# A nanobody against a bacteriocin immunity protein

The target is a bacteriocin immunity protein from Lacticaseibacillus.

Target sequence: MMVSKDEVVQAMERLNTALAESHPNSDTARYVRQTLKNLTNSDGVAFTGTLQTFFNMAPSIKVSDNFAFSETEKALWDKVFSFKQLGSNLWGASL

Starting nanobody, numbered sequentially along the chain: QVQLVESGGALVQPGGSLRLSCAASGFPVSSLYVRWYRQAPGKEREWVAGIYPGNGGLSYEDSVEGRFTISRDDARNTVYLQMNSLKPEDTAVYYCAALRQLGPFSYEQYWGQGTQVTVSS

Every structure and binding effect here is computed rather than measured.

## Step 1: R35H and S106Q

Is the R35H/S106Q variant predicted to strengthen or weaken binding?

Prediction: Weaken it greatly, so the starting design remains the baseline. R35, in CDR1, forms a salt bridge with target D27, while S106, in CDR3, only grazes target S60. The variant cannot be placed reliably. A shorter, mostly neutral histidine probably loses the bridge, though the two mutations are not separated.

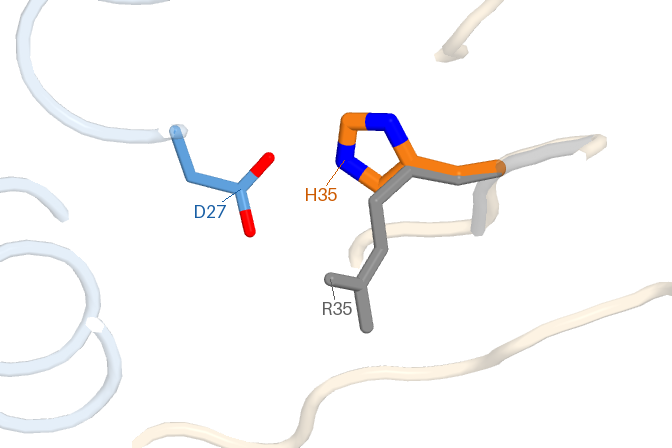
R35H beside target D27, overlaid on the baseline pose, with the old side chain gray, the new one orange and target residues blue. Each close-up shows one of several predicted models, with close polar atoms joined by dashes; the discussion ignores those that don't recur across predictions.

## Step 2: S106Y

Is predicted binding lower or higher after S106Y?

Prediction: Neither; essentially the same, and serine stays. Tyrosine, like serine, merely brushes target S60, so its ring apparently finds nothing to grip.

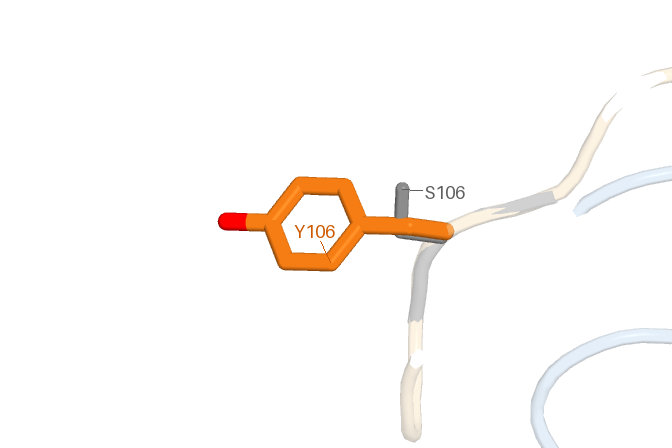
S106Y, with no target residue near enough to draw.

## Step 3: Y107R

Should we expect Y107R to leave binding intact, or change it?

Prediction: Change it, much for the worse. Y107, in CDR3, rests against V63 and S64 on a target helix. With arginine, no dependable pose emerges. A flexible, charged side chain is probably a poor partner for the nonpolar valine.

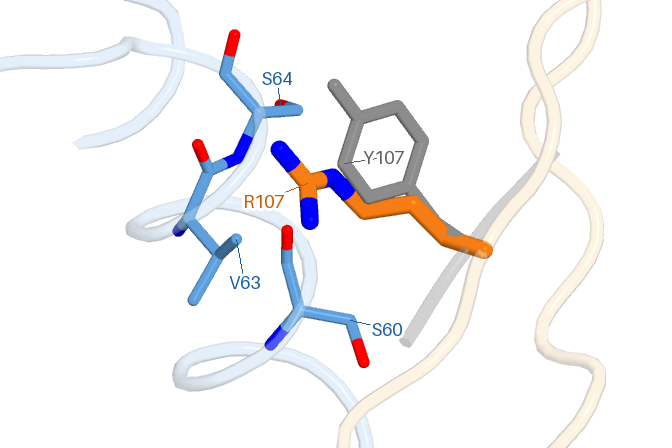
Y107R overlaid on the baseline pose, near target S60, V63 and S64.

## Step 4: Y107L

Is Y107L predicted to strengthen or weaken binding?

Prediction: Weaken it. Leucine could in principle replace tyrosine against target V63 and S64, yet the variant's placement is uncertain. Hydrophobicity alone seems insufficient here.

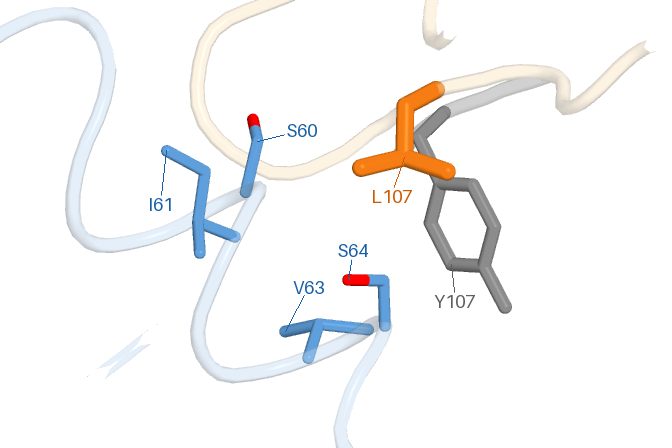
Y107L with target S60, I61, V63 and S64.

## Step 5: Q101L

Is modelled binding lower or higher after Q101L?

Prediction: Neither; about the same, so the baseline stands. Q101, in CDR3, hydrogen-bonds to the target's S60 and N56 backbone, and lies against M57 and S60. Leucine keeps only the M57 contact. Elsewhere, binder L99 meets target I61 and S64, the binder's F105 backbone bonds to target S60, and binder Y33 leaves target I61. These gains and losses may cancel.

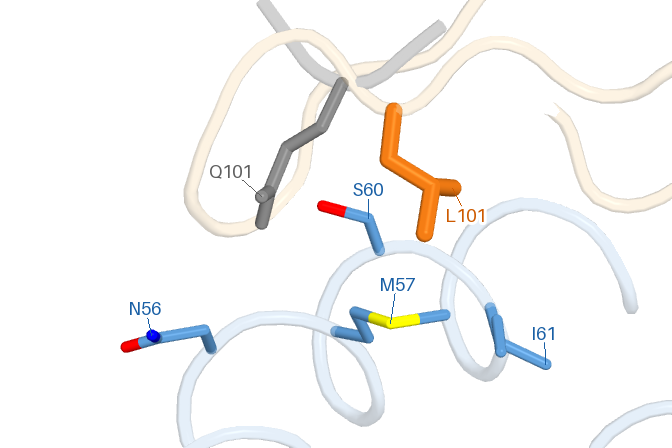
Q101L with target N56, M57, S60 and I61.

## Step 6: Q101I

Should we expect Q101I to leave binding intact, or change it?

Prediction: Change it, for the better, and Q101I enters the baseline. Isoleucine gives up glutamine's hydrogen bonds and sits against target S60. The backbones of binder F105 and S106 now bond to that serine, while binder P104 loses its bond and Y33 leaves target I61. Since leucine brings no gain, isoleucine's branching near the backbone may be what settles the loop.

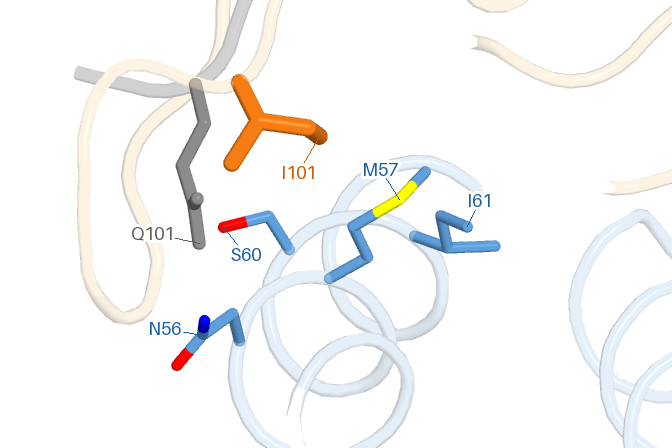
Q101I with target N56, M57, S60 and I61.

## Step 7: Y33L

Is Y33L predicted to strengthen or weaken binding?

Prediction: Weaken it sharply. In the current baseline, Y33 of CDR1 both leans on and hydrogen-bonds to target D27. The variant has no trustworthy pose, plausibly because leucine offers that carboxylate no hydrogen bond.

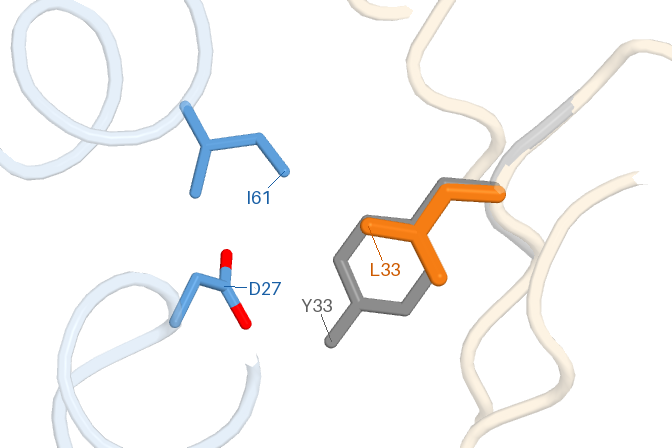
Y33L overlaid on the baseline pose, near target D27 and I61.

## Step 8: Y52L

Is predicted binding lower or higher after Y52L?

Prediction: Far lower. Y52, in CDR2, lies against target Y31 and Q34 and hydrogen-bonds to the Y31 backbone. With leucine, the complex is poorly defined. The missing ring, hydroxyl or both could be responsible.

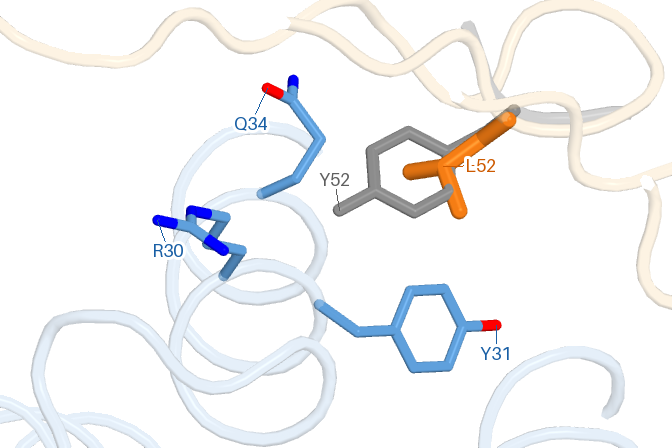
Y52L with target R30, Y31 and Q34.

## Step 9: G103A and Y107N

Should we expect G103A with Y107N to leave binding intact, or change it?

Prediction: Change it, for the worse. Alanine keeps glycine's backbone hydrogen bond to target S60. Asparagine trades tyrosine's packing against target V63 and S64 for a bond to the S60 backbone. That trade is the likelier cause, given the other results at 107, but neither mutation is tested alone.

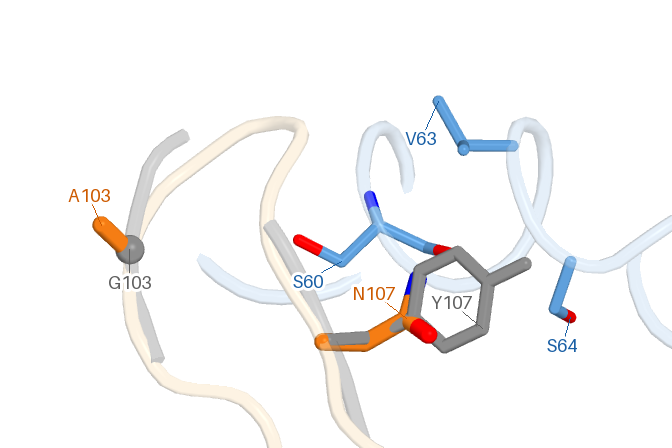
G103A and Y107N with target S60, V63 and S64.

## Step 10: S59Y and F105W

Is the S59Y/F105W variant predicted to strengthen or weaken binding?

Prediction: Weaken it greatly. Binder S59 hardly reaches target R33, while F105 covers target P59 and V63 and bonds through its backbone to S60. The variant finds no convincing pose. Either larger side chain might crowd the interface.

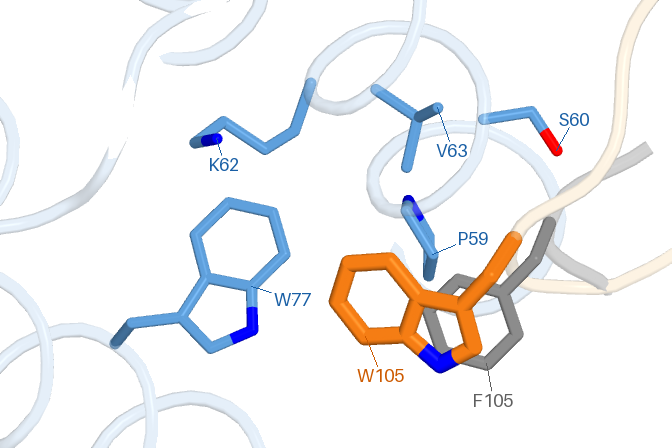
F105W with target P59, S60, K62, V63 and W77.

## Step 11: Y107F

Is computed binding lower or higher after Y107F?

Prediction: Lower. Phenylalanine preserves the packing against target V63 and S64, while elsewhere binder Y52 loses its hydrogen bond to the target's Y31 backbone. The hydroxyl at 107 seems to matter, but the local contacts do not show why.

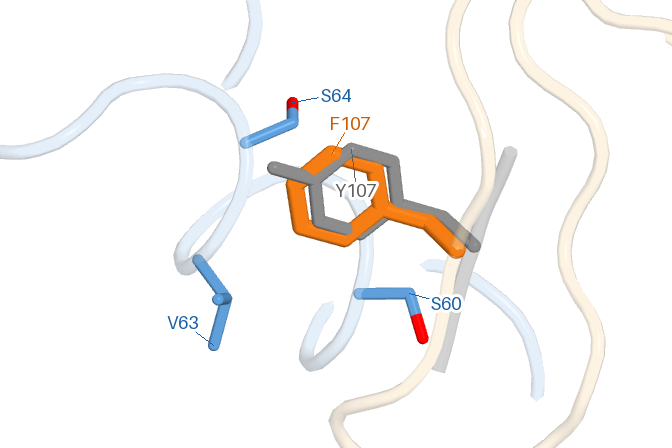
Y107F with target S60, V63 and S64.

## Step 12: L99T

Should we expect L99T to leave binding intact, or change it?

Prediction: Change it, much for the worse. L99, in CDR3, nestles against target I61 and S64, and the threonine variant cannot be positioned with confidence. Being shorter and more polar, threonine probably fails to cover the target's isoleucine.

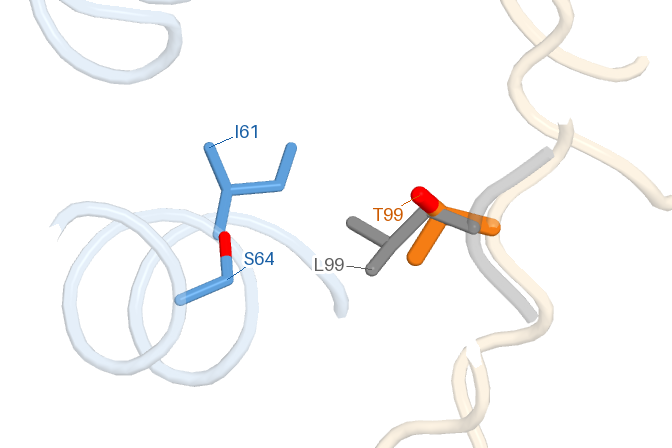
L99T with target I61 and S64.

## Step 13: G57T

Is G57T predicted to strengthen or weaken binding?

Prediction: Weaken it severely. G57, in CDR2, only skims target Q34, yet threonine leaves the pose unresolved. Glycine permits backbone angles that other residues resist, so its value may lie in shaping the loop.

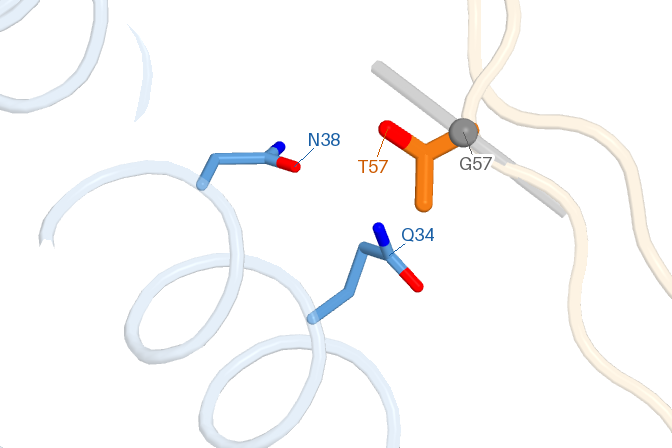
G57T overlaid on the baseline pose, near target Q34 and N38.

## Step 14: L58T and F105G

Is predicted binding lower or higher after L58T with F105G?

Prediction: Higher, and both join Q101I in the baseline. Binder position 58 grazes target Q34 before and after. G105 gives up the ring's contacts with target P59 and V63 but keeps the backbone bond to S60. The contacts do not explain the gain, and neither mutation can be credited alone.

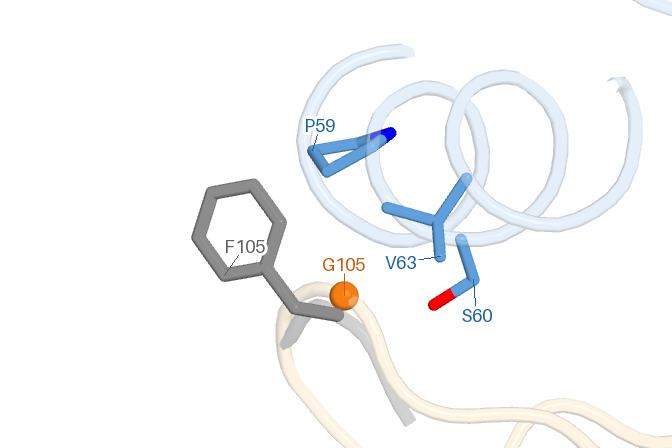
F105G with target P59, S60 and V63.

## Step 15: G57S

Should we expect G57S to leave binding intact, or change it?

Prediction: Change it, for the worse. Serine makes closer contact with target Q34 than glycine does and hydrogen-bonds to N38, but binder G56 loses its backbone bonds to both. As with threonine, a side chain here may distort the turn, costing more than it adds.

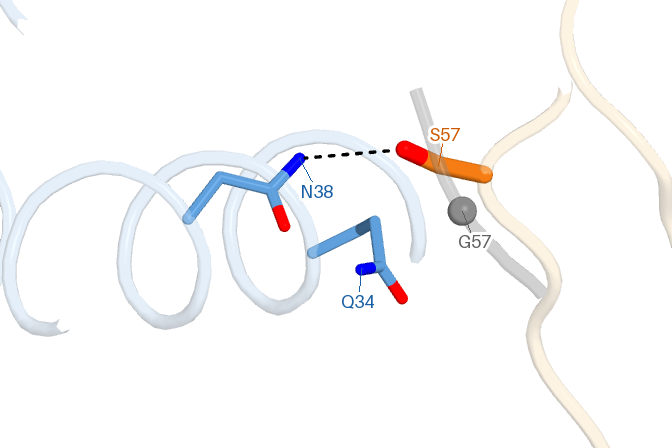
G57S with target Q34 and N38.

## Step 16: G103N

Is G103N predicted to strengthen or weaken binding?

Prediction: Strengthen it, and G103N is carried forward. The backbone bond to target S60 persists, and the neighboring binder residue P104 now settles against target N56 and P59. Asparagine seems to act indirectly, by positioning the proline.

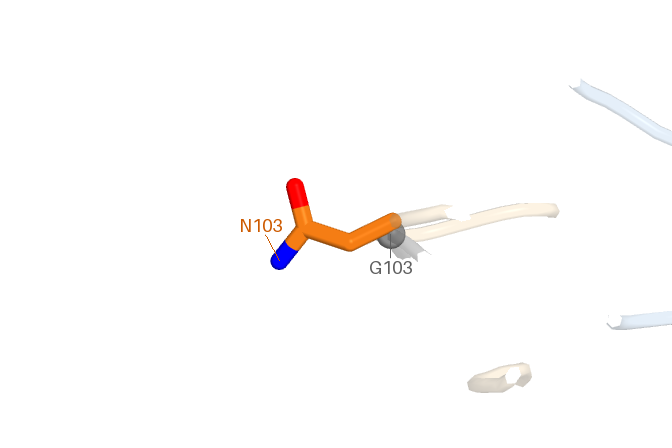
G103N, with no target residue near enough to draw.

## Step 17: Y52P

Is modelled binding lower or higher after Y52P?

Prediction: Far lower. Proline retains contact with target Y31 but loses Q34, and the nanobody shifts. Binder Y37 gains a hydrogen bond to target D27, but binder Y33 loses its hold there, and the binder's G56 backbone lets go of target Q34. Swapping a broad ring for a backbone constraint appears to unsettle contacts well beyond the mutation.

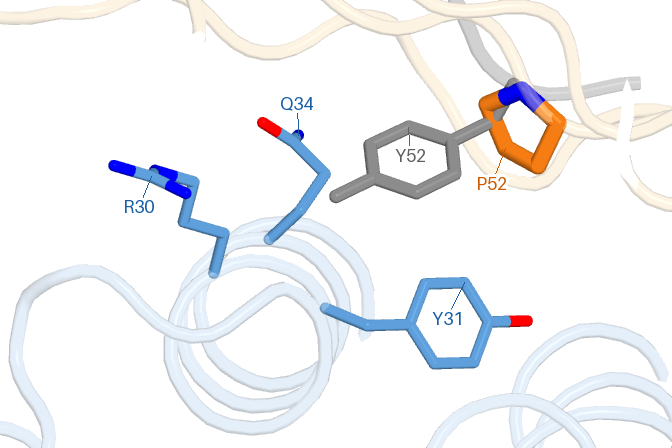
Y52P with target R30, Y31 and Q34.

## Step 18: N103Y and Y107W

Should we expect N103Y with Y107W to leave binding intact, or change it?

Prediction: Change it, much for the worse. Y103 keeps the backbone bond to target S60, and W107 touches S60 in addition to V63 and S64. These contacts do not account for the drop, though either bulkier residue might strain the loop.

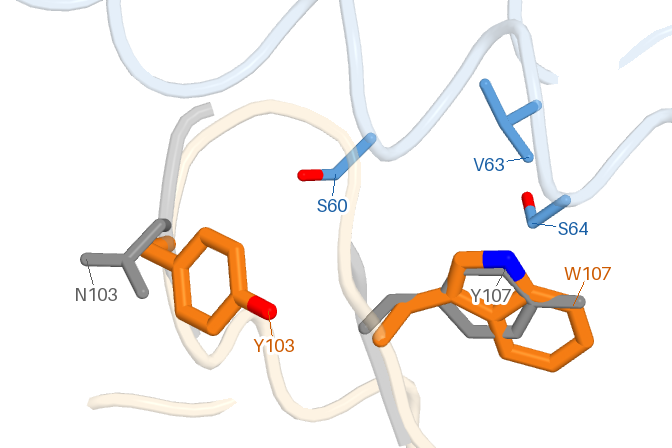
N103Y and Y107W with target S60, V63 and S64.

## The resulting design

The best design in the series comes from step 16 and carries L58T, Q101I, G103N and F105G. Its predicted binding is far better than the starting design's, and its interface is modelled with confidence.

Final sequence: QVQLVESGGALVQPGGSLRLSCAASGFPVSSLYVRWYRQAPGKEREWVAGIYPGNGGTSYEDSVEGRFTISRDDARNTVYLQMNSLKPEDTAVYYCAALRILNPGSYEQYWGQGTQVTVSS

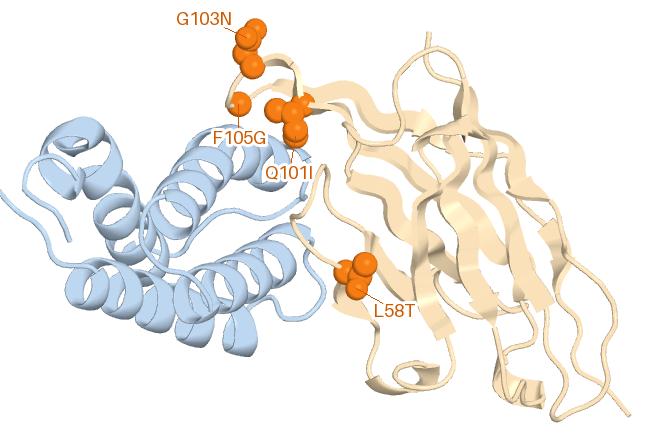
The final complex, with the target pale blue, the binder pale orange and side chains that differ from the start as orange spheres.

## What does this target want from a binder?

Around target D27, the predictions favor a hydrogen-bond donor and a positive charge, supplied by binder Y33 and R35, although R35 is changed only in a pair. Target Y31 and Q34 are best met by tyrosine at binder position 52. Glycine is preferred at 57, probably so that the binder's G56 backbone can reach target Q34 and N38. Binder W47 and P53 rest on target R30 and M57, respectively, but are never varied.

Along the target surface from N56 to S64, the predictions favor shape-matched packing from CDR3: leucine at 99, isoleucine at 101 and tyrosine at 107. The loop holds target S60 through the backbones of residues 103, 105 and 106, and asparagine at 103 appears to help P104 pack. Position 105 can do without a ring, at least alongside L58T, and 106 tolerates tyrosine without benefit.

The predictions disfavor removing the binder's rings at 33, 52 or 107, dropping the hydroxyl at 107, putting a small polar residue at 99 and adding a side chain at 57. They also disfavor both tested pairs of bulkier aromatics, and give no assurance that an extra contact makes a better design.